# Substitutions in a nanobody against a Bacteroidota acyl carrier protein

Target, an acyl carrier protein from Bacteroidota: MEMQDFIEKFAFQLEDQNIEINAETNYVQSEFWDSLTAMVVKVMIEDEYGFDIPIDKLNGFISIESLFNYIEENKK

Starting nanobody, numbered sequentially along the chain: QVQLVESGGGLVQAGGSLRLSCAASGRTFSPALSGWFRQAPGKEREFVAAITGSRGRIYYADSVKGRFTISRDNAKNTVYLQMNSLKPEDTAVYYCAAYLSEITGGKRYTSYYWGQGTQVTVSS

Folding the sequences together gives this model.
């Protein structure tokens, strides 16, 4: 599983497809982040990586990279 | 365009039941995710329940699991939330929402839709 592939799948879920995100993006603090967006991303993570991340956890990361690392460590 | 309209809210005694409806109007669409969210005064909007479009997988917030049931009637373009064993802490404005992903002219588009909300008040 590659981090750049995860970033692209994450970005694809967003309503504004022109938003630029990267590994360092604090998505929880971004204007695009809300309860619906969180559920959309949670479902994508389960569909693509087989990992049902709790919403509380998803809302607790400081960056996309930290989210990715958590998925990698816990899906094994 | 698509408009989502909630109905079925109101005032109910603790322990009571309500059924919310979210009707979609405009063009026919098949959302990848439909759901219910709620916002109590002074709090952020929070997730309640959702159903996925293709597989029909259902999600509930822990606080409503076992008391609320989400369902869908595709023929009526309507999503329901059956709320049983209501508690005062369930008091909020309930919003339906949908996430749509579609391909038009060879391009993929994502759209988020929100209803305007329906008030649910549970008295003790």
């Amino acid at each position: 599983m590659e981090m750049q592939d995860f970033i692209e799948k994450f970005a694809f879920q967003l309503e504004d497809q022109n938003i630029e995100i990267n590994a360092e993006t604090n998505y929880v603090q971004s204007e695009f982040w809300d309860s619906l967006t969180a559920m959309v991303v949670k479902v994508m993570i389960e569909d693509e990586y087989g990992f049902d991340i709790p919403i509380d956890k998803l809302n607790g990361f400081i960056s996309i990279e930290s989210l990715f690392n958590y998925i990698e460590e816990n899906k094994k | 365009q698509v408009q989502l309209v909630e109905s079925g809210g109101g005032l109910v005694q603790a322990g009571g039941s309500l059924r919310l409806s979210c009707a979609a109007s405009g063009r026919t669409f098949s959302p990848a995710l439909s759901g219910w969210f709620r916002q109590a005064p002074g709090k952020e909007r929070e997730f309640v329940a959702a159903i996925t479009g293709s597989r029909g997988r259902i999600y509930y917030a822990d606080s409503v699991k076992g008391r609320f049931t989400i369902s869908r009637d595709n023929a009526k373009n309507t999503v329901y939330l059956q709320m049983n064993s209501l508690k005062p802490e369930d008091t909020a404005v309930y919003y339906c929402a949908a996430y749509l992903s579609e391909i038009t002219g060879g391009k993929r588009y994502t759209s988020y839709y929100w209803g305007q909300g329906t008030q649910v008040t549970v008295s003790s």

All structures and binding outcomes described here were computed, and none was measured.

## R108H and S111R

Together, R108H and S111R increased predicted affinity over the starting design and were kept. In CDR3, histidine rested against target F12 as arginine had, and position 111 still only grazed target E15, so the contacts did not explain the gain.

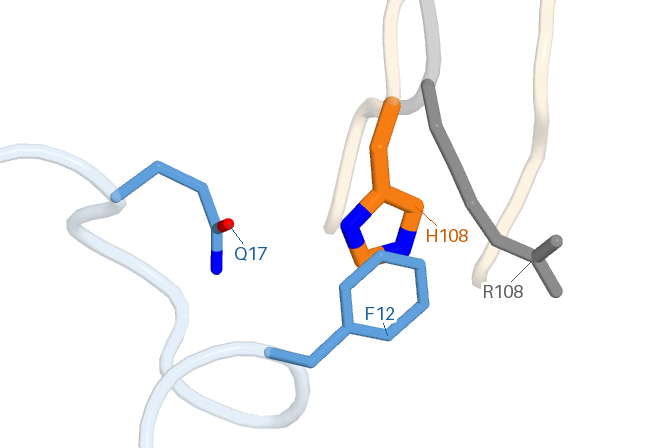
R108H beside target F12 and Q17, with the old side chain gray, the new one orange and target residues blue. Here and below, any dashes link polar atoms that lie close in one sampled model; some don't hold up in repeat predictions, and the text doesn't count them.

## Y99R and R111A

The calculation strongly disfavored Y99R with R111A relative to the best design so far. In CDR3, R99 preserved tyrosine's contacts with target Q13 and V40 and added a hydrogen bond to the target F12 backbone, while A111 stayed peripheral. However, binder L33 lost target V40, and binder T110 lost its bond to the target L14 backbone. Accommodating arginine may have disturbed the surrounding fit.

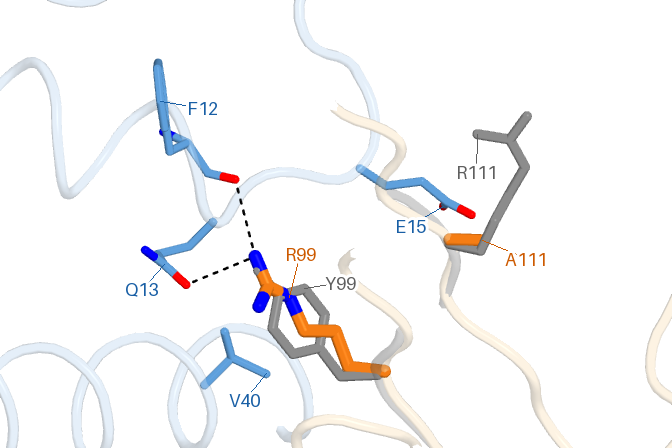
Y99R and R111A with target F12, Q13, E15 and V40.

## R57S, A98G and T110S

Predicted affinity decreased with R57S, A98G and T110S. In CDR2, serine gave up arginine's salt bridges to target E46 and D47, a plausible cost. In CDR3, S110 hydrogen-bonded to the target backbone at F12 instead of L14 and E15, and position 98 remained marginal to target L36.

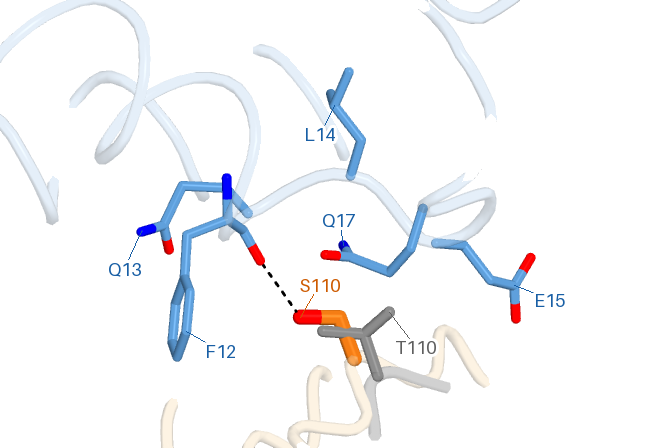
T110S with target F12, Q13, L14, E15 and Q17.

## R57K and S101Y

Pairing R57K with S101Y decreased predicted affinity sharply. Lysine kept the salt bridge to target E46 but not D47, perhaps because its single amine spans less than arginine's guanidinium. In CDR3, Y101 gained packing against target F12, while the hydrogen bond from binder T110 to target L14 gave way to one with F12.

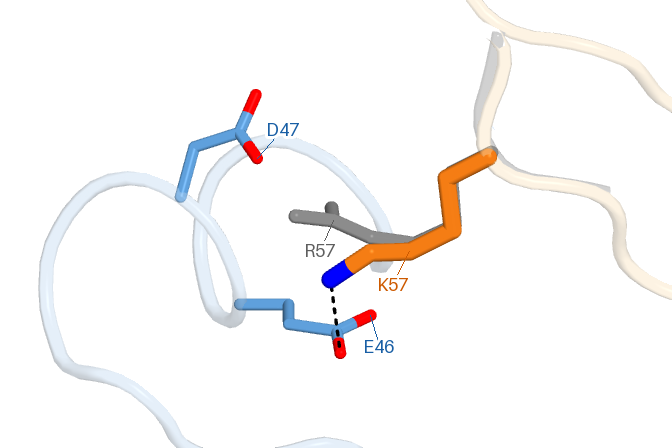
R57K with target E46 and D47.

## Y99H, Y109V and T110V

The variant with Y99H, Y109V and T110V was favored by the calculation and became the best design so far. V110 traded threonine's hydrogen bonds to the target backbone for packing against L14, E15 and Q17, suggesting that this target loop accepted a small nonpolar group. H99 still met target V40 and hydrogen-bonded to the backbone of target Q13. Neither residue at CDR3 position 109 made a lasting contact.

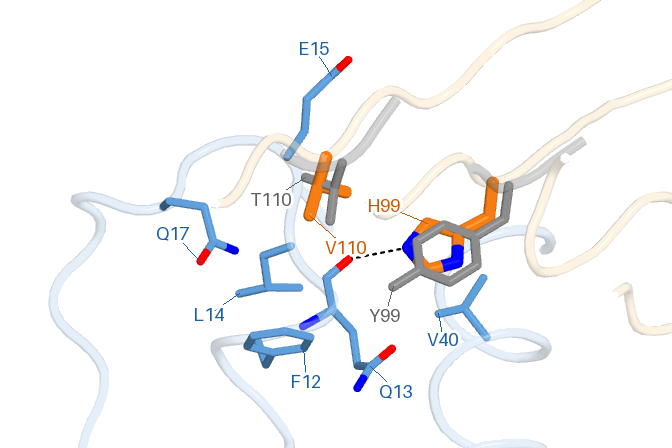
T110V and Y99H with target F12 through E15, Q17 and V40.

## L33M, S101T and V110I

L33M, S101T and V110I were strongly disfavored as a set. L33 in CDR1 had contacted target V43, and binder V110 had fitted against the loop around target L14. Larger side chains might have crowded these sites, but the variant had no reliable pose in which to check.

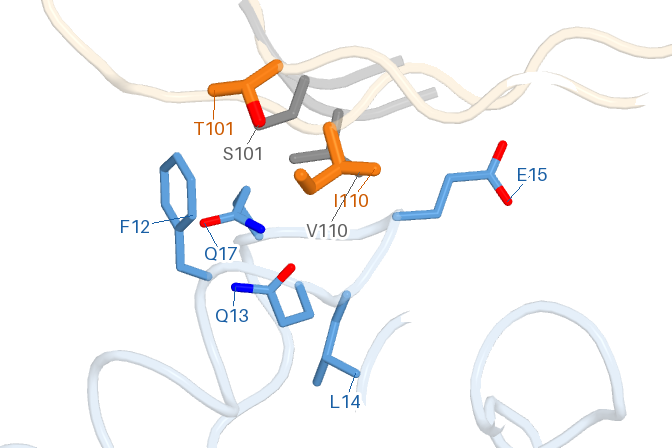
V110I and S101T with target F12 through E15 and Q17.

## L33M, T52M and V110R

A large decrease in predicted affinity followed L33M, T52M and V110R. Binder L33 and T52, in CDR2, had shared target V43, while binder V110 lay against target L14. All three replacements were longer and more flexible, but the nanobody could not be placed confidently, leaving the cause open.

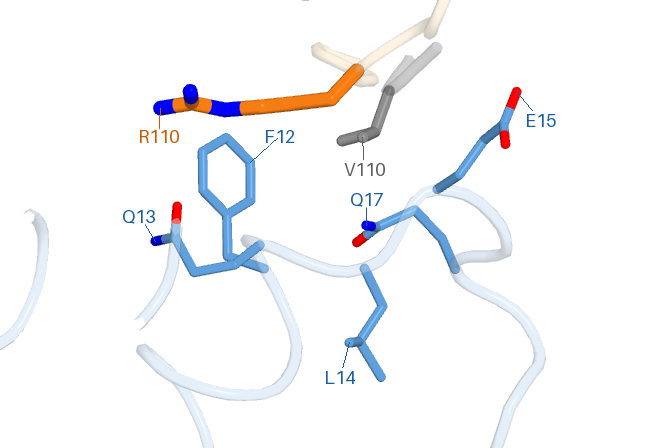
V110R with target F12 through E15 and Q17.

## A97E, H99R and S101W

The calculation strongly disfavored the CDR3 substitutions A97E, H99R and S101W, and gave no dependable complex. Binder A97 had sat against target L36, where glutamate would probably bury a charge. The other two added bulk near target Q13 and F12 and could also have contributed.

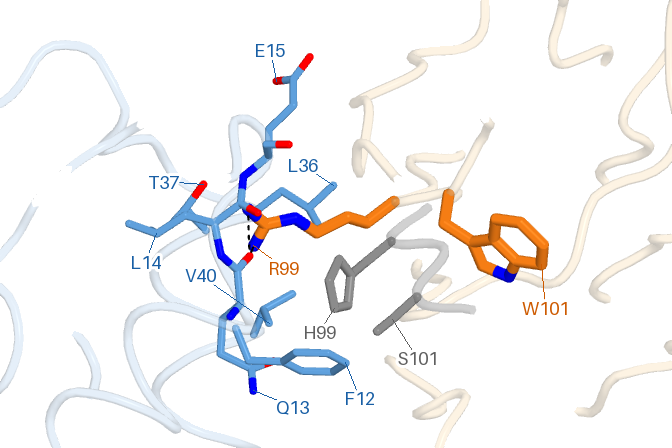
H99R and S101W with target F12 through E15, L36, T37 and V40.

## T52P, V110T and Y112L

With T52P, V110T and Y112L, predicted affinity decreased greatly, and the pose changed. Y112 in CDR3 had linked target loop residues Q13 and E15 with helical L36 and T37, whereas leucine met D34 and L36. Binder positions 52 and 110 disengaged. Threonine had been tolerated at 110 earlier, making the proline or the missing aromatic ring likelier causes.

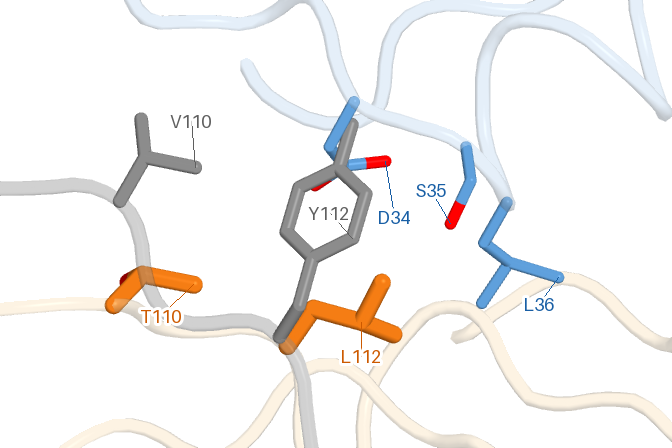
Y112L and V110T with target D34, S35 and L36, the old binder laid onto the new pose.

## V110D and Y112S

V110D with Y112S was heavily disfavored by the calculation. S112 retained its main-chain hydrogen bond to target E15 but lost the ring's packing and the bond to target Q13. D110 only skimmed the target loop, possibly repelled by E15. Binder H99 and H108 also lost hydrogen bonds, to target Q13 and Q17 respectively.

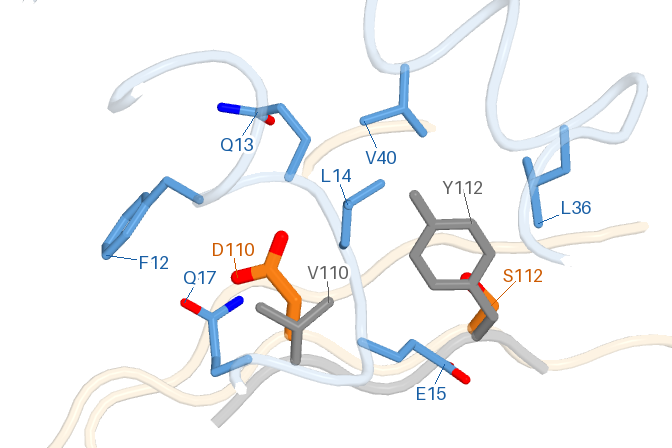
Y112S and V110D with target F12 through E15, Q17, L36 and V40.

## Y59M, S101D and Y112W

Combining Y59M, S101D and Y112W brought a steep decrease in predicted affinity and no trustworthy pose. Y59 in CDR2 had lain across target M39, K42 and V43 and hydrogen-bonded to target E46. Methionine offered neither ring nor hydroxyl, and tryptophan may have been too large for binder position 112.

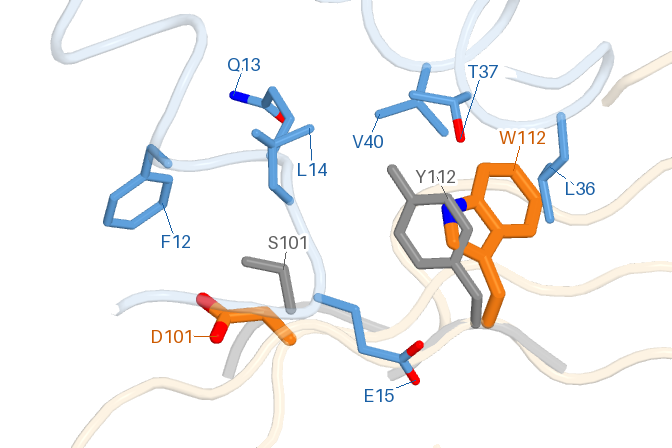
Y112W and S101D laid onto the earlier design's pose, with target F12 through E15, L36, T37 and V40.

## T52V, K107R and Y112H

Predicted affinity increased with T52V, K107R and Y112H, and all three were carried forward. V52 kept threonine's contact with target V43, arguably a better match for that nonpolar partner. H112 lost the hydrogen bond to target Q13 but preserved the main-chain bond to target E15 and the packing against E15, L36 and T37, suggesting that the ring mattered more than the hydroxyl. Position 107 in CDR3 remained out of steady contact.

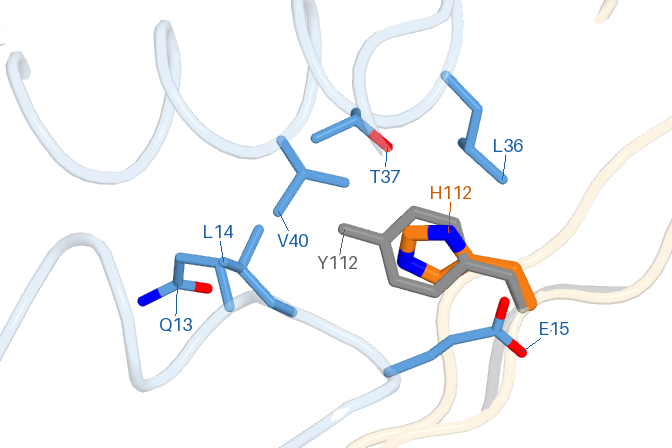
Y112H with target Q13, L14, E15, L36, T37 and V40.

## R57M, S101R and R111K

Against the new best design so far, R57M, S101R and R111K were disfavored. Uncharged M57 lost the salt bridge to target D47, and binder H108 lost its hydrogen bond to target Q17. These losses apparently outweighed a new bond from R101 to target Q13, while K111 remained at the fringe of target E15.

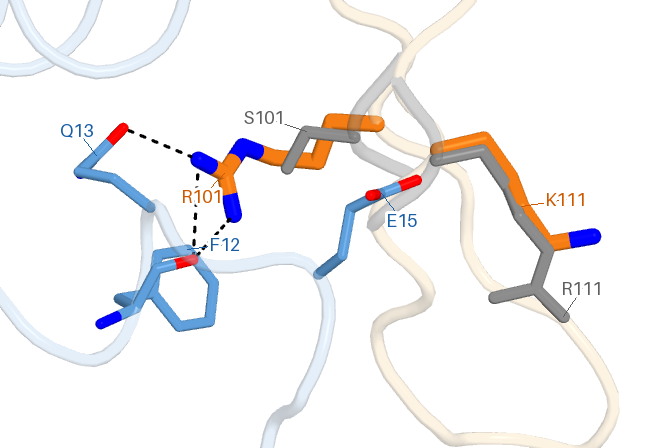
S101R and R111K with target F12, Q13 and E15.

## A50E, R57D and S101D

A50E, R57D and S101D decreased predicted affinity severely, leaving the binding mode unresolved. Aspartate replaced the arginine that had paired with target D47, and glutamate replaced a CDR2 alanine close to target M39. Charge repulsion and charge burial were both plausible penalties.

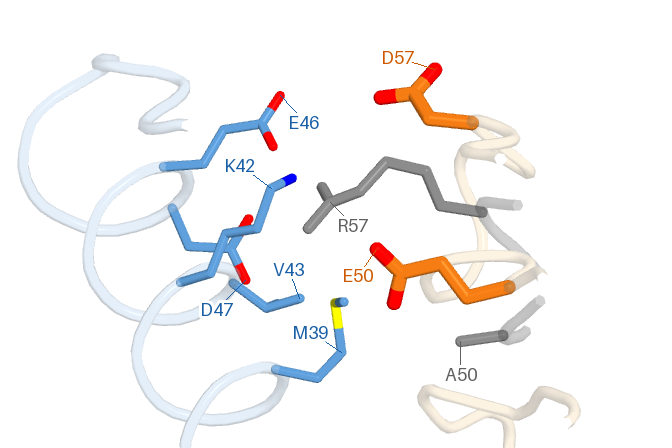
A50E and R57D with target M39, K42, V43, E46 and D47.

## V52A, R57Y and A98F

The calculation disfavored V52A, R57Y and A98F. A52 still reached target V43, and F98 gained no real packing against target L36. Y57 merely brushed target D47, so the lost salt bridge was again a likely cost, despite a new hydrogen bond from the binder S54 backbone to that aspartate.

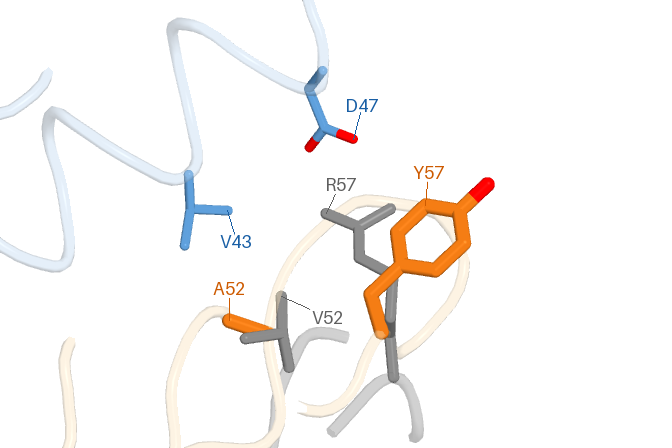
R57Y and V52A with target V43 and D47.

## Y59R, A97T and H108Y

The variant carrying Y59R, A97T and H108Y was strongly disfavored and could not be modelled with confidence. Arginine would have replaced a well-packed ring with a positive charge near target K42. Threonine added bulk by target L36, and tyrosine replaced the histidine that had contacted target F12 and Q17. Any of these might have been responsible.

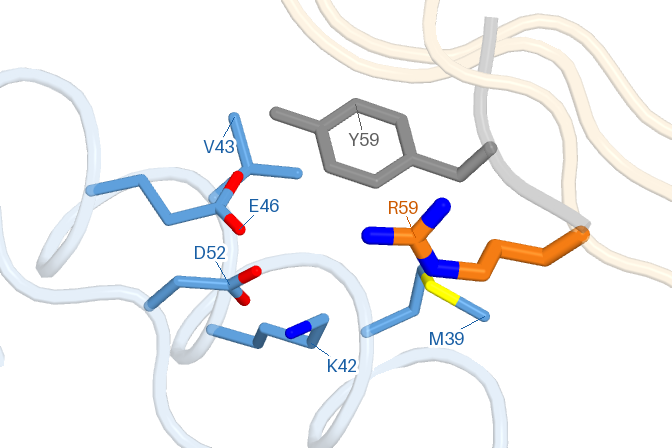
Y59R with target M39, K42, V43, E46 and D52.

## L33M and V110I

L33M and V110I together decreased predicted affinity. M33 added target V43 to leucine's contacts with M39 and V40, and I110 met the same target residues as valine. Binder H108, however, lost both its packing and its hydrogen bond with target Q17, hinting that the extra bulk shifted CDR3.

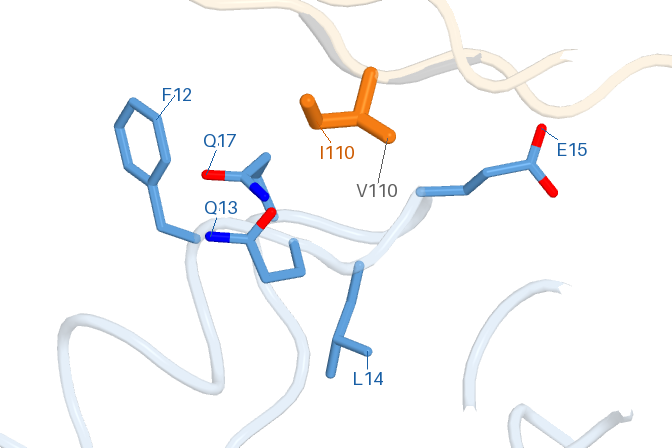
V110I with target F12 through E15 and Q17.

## What this target wants from a binder

The best design overall carried T52V, Y99H, K107R, R108H, Y109V, T110V, S111R and Y112H, and the calculation favored it greatly over the start.

Its sequence: QVQLVESGGGLVQAGGSLRLSCAASGRTFSPALSGWFRQAPGKEREFVAAIVGSRGRIYYADSVKGRFTISRDNAKNTVYLQMNSLKPEDTAVYYCAAHLSEITGGRHVVRHYWGQGTQVTVSS

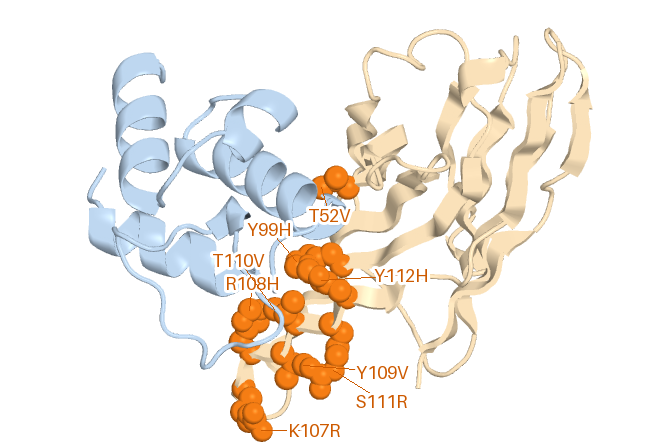
The final complex, with the target pale blue, the binder pale orange and side chains that differ from the start as orange spheres.

The predictions favored nonpolar cover for the target helix bearing L36, M39, V40 and V43. Binder L33, V52 and a small A97 supplied it, along with framework F37, F47 and W114, which were never varied. Toward the helix's acidic end, they favored binder Y59, hydrogen-bonded to target E46, and binder R57, paired with target D47. Every variant replacing either was disfavored, even with lysine at 57.

Along target F12 to Q17, the calculation favored compact rings at binder positions 99, 108 and 112, all histidine in the end, and valine at 110. Good packing there appeared to count for more than extra hydrogen bonds.

The predictions argued against new acidic residues at the interface, arginine at binder position 99, methionine at 33, larger side chains at 97 or 110, loss of the ring at 112, and replacement of S101. Because substitutions always came in groups, each of these preferences remained an inference.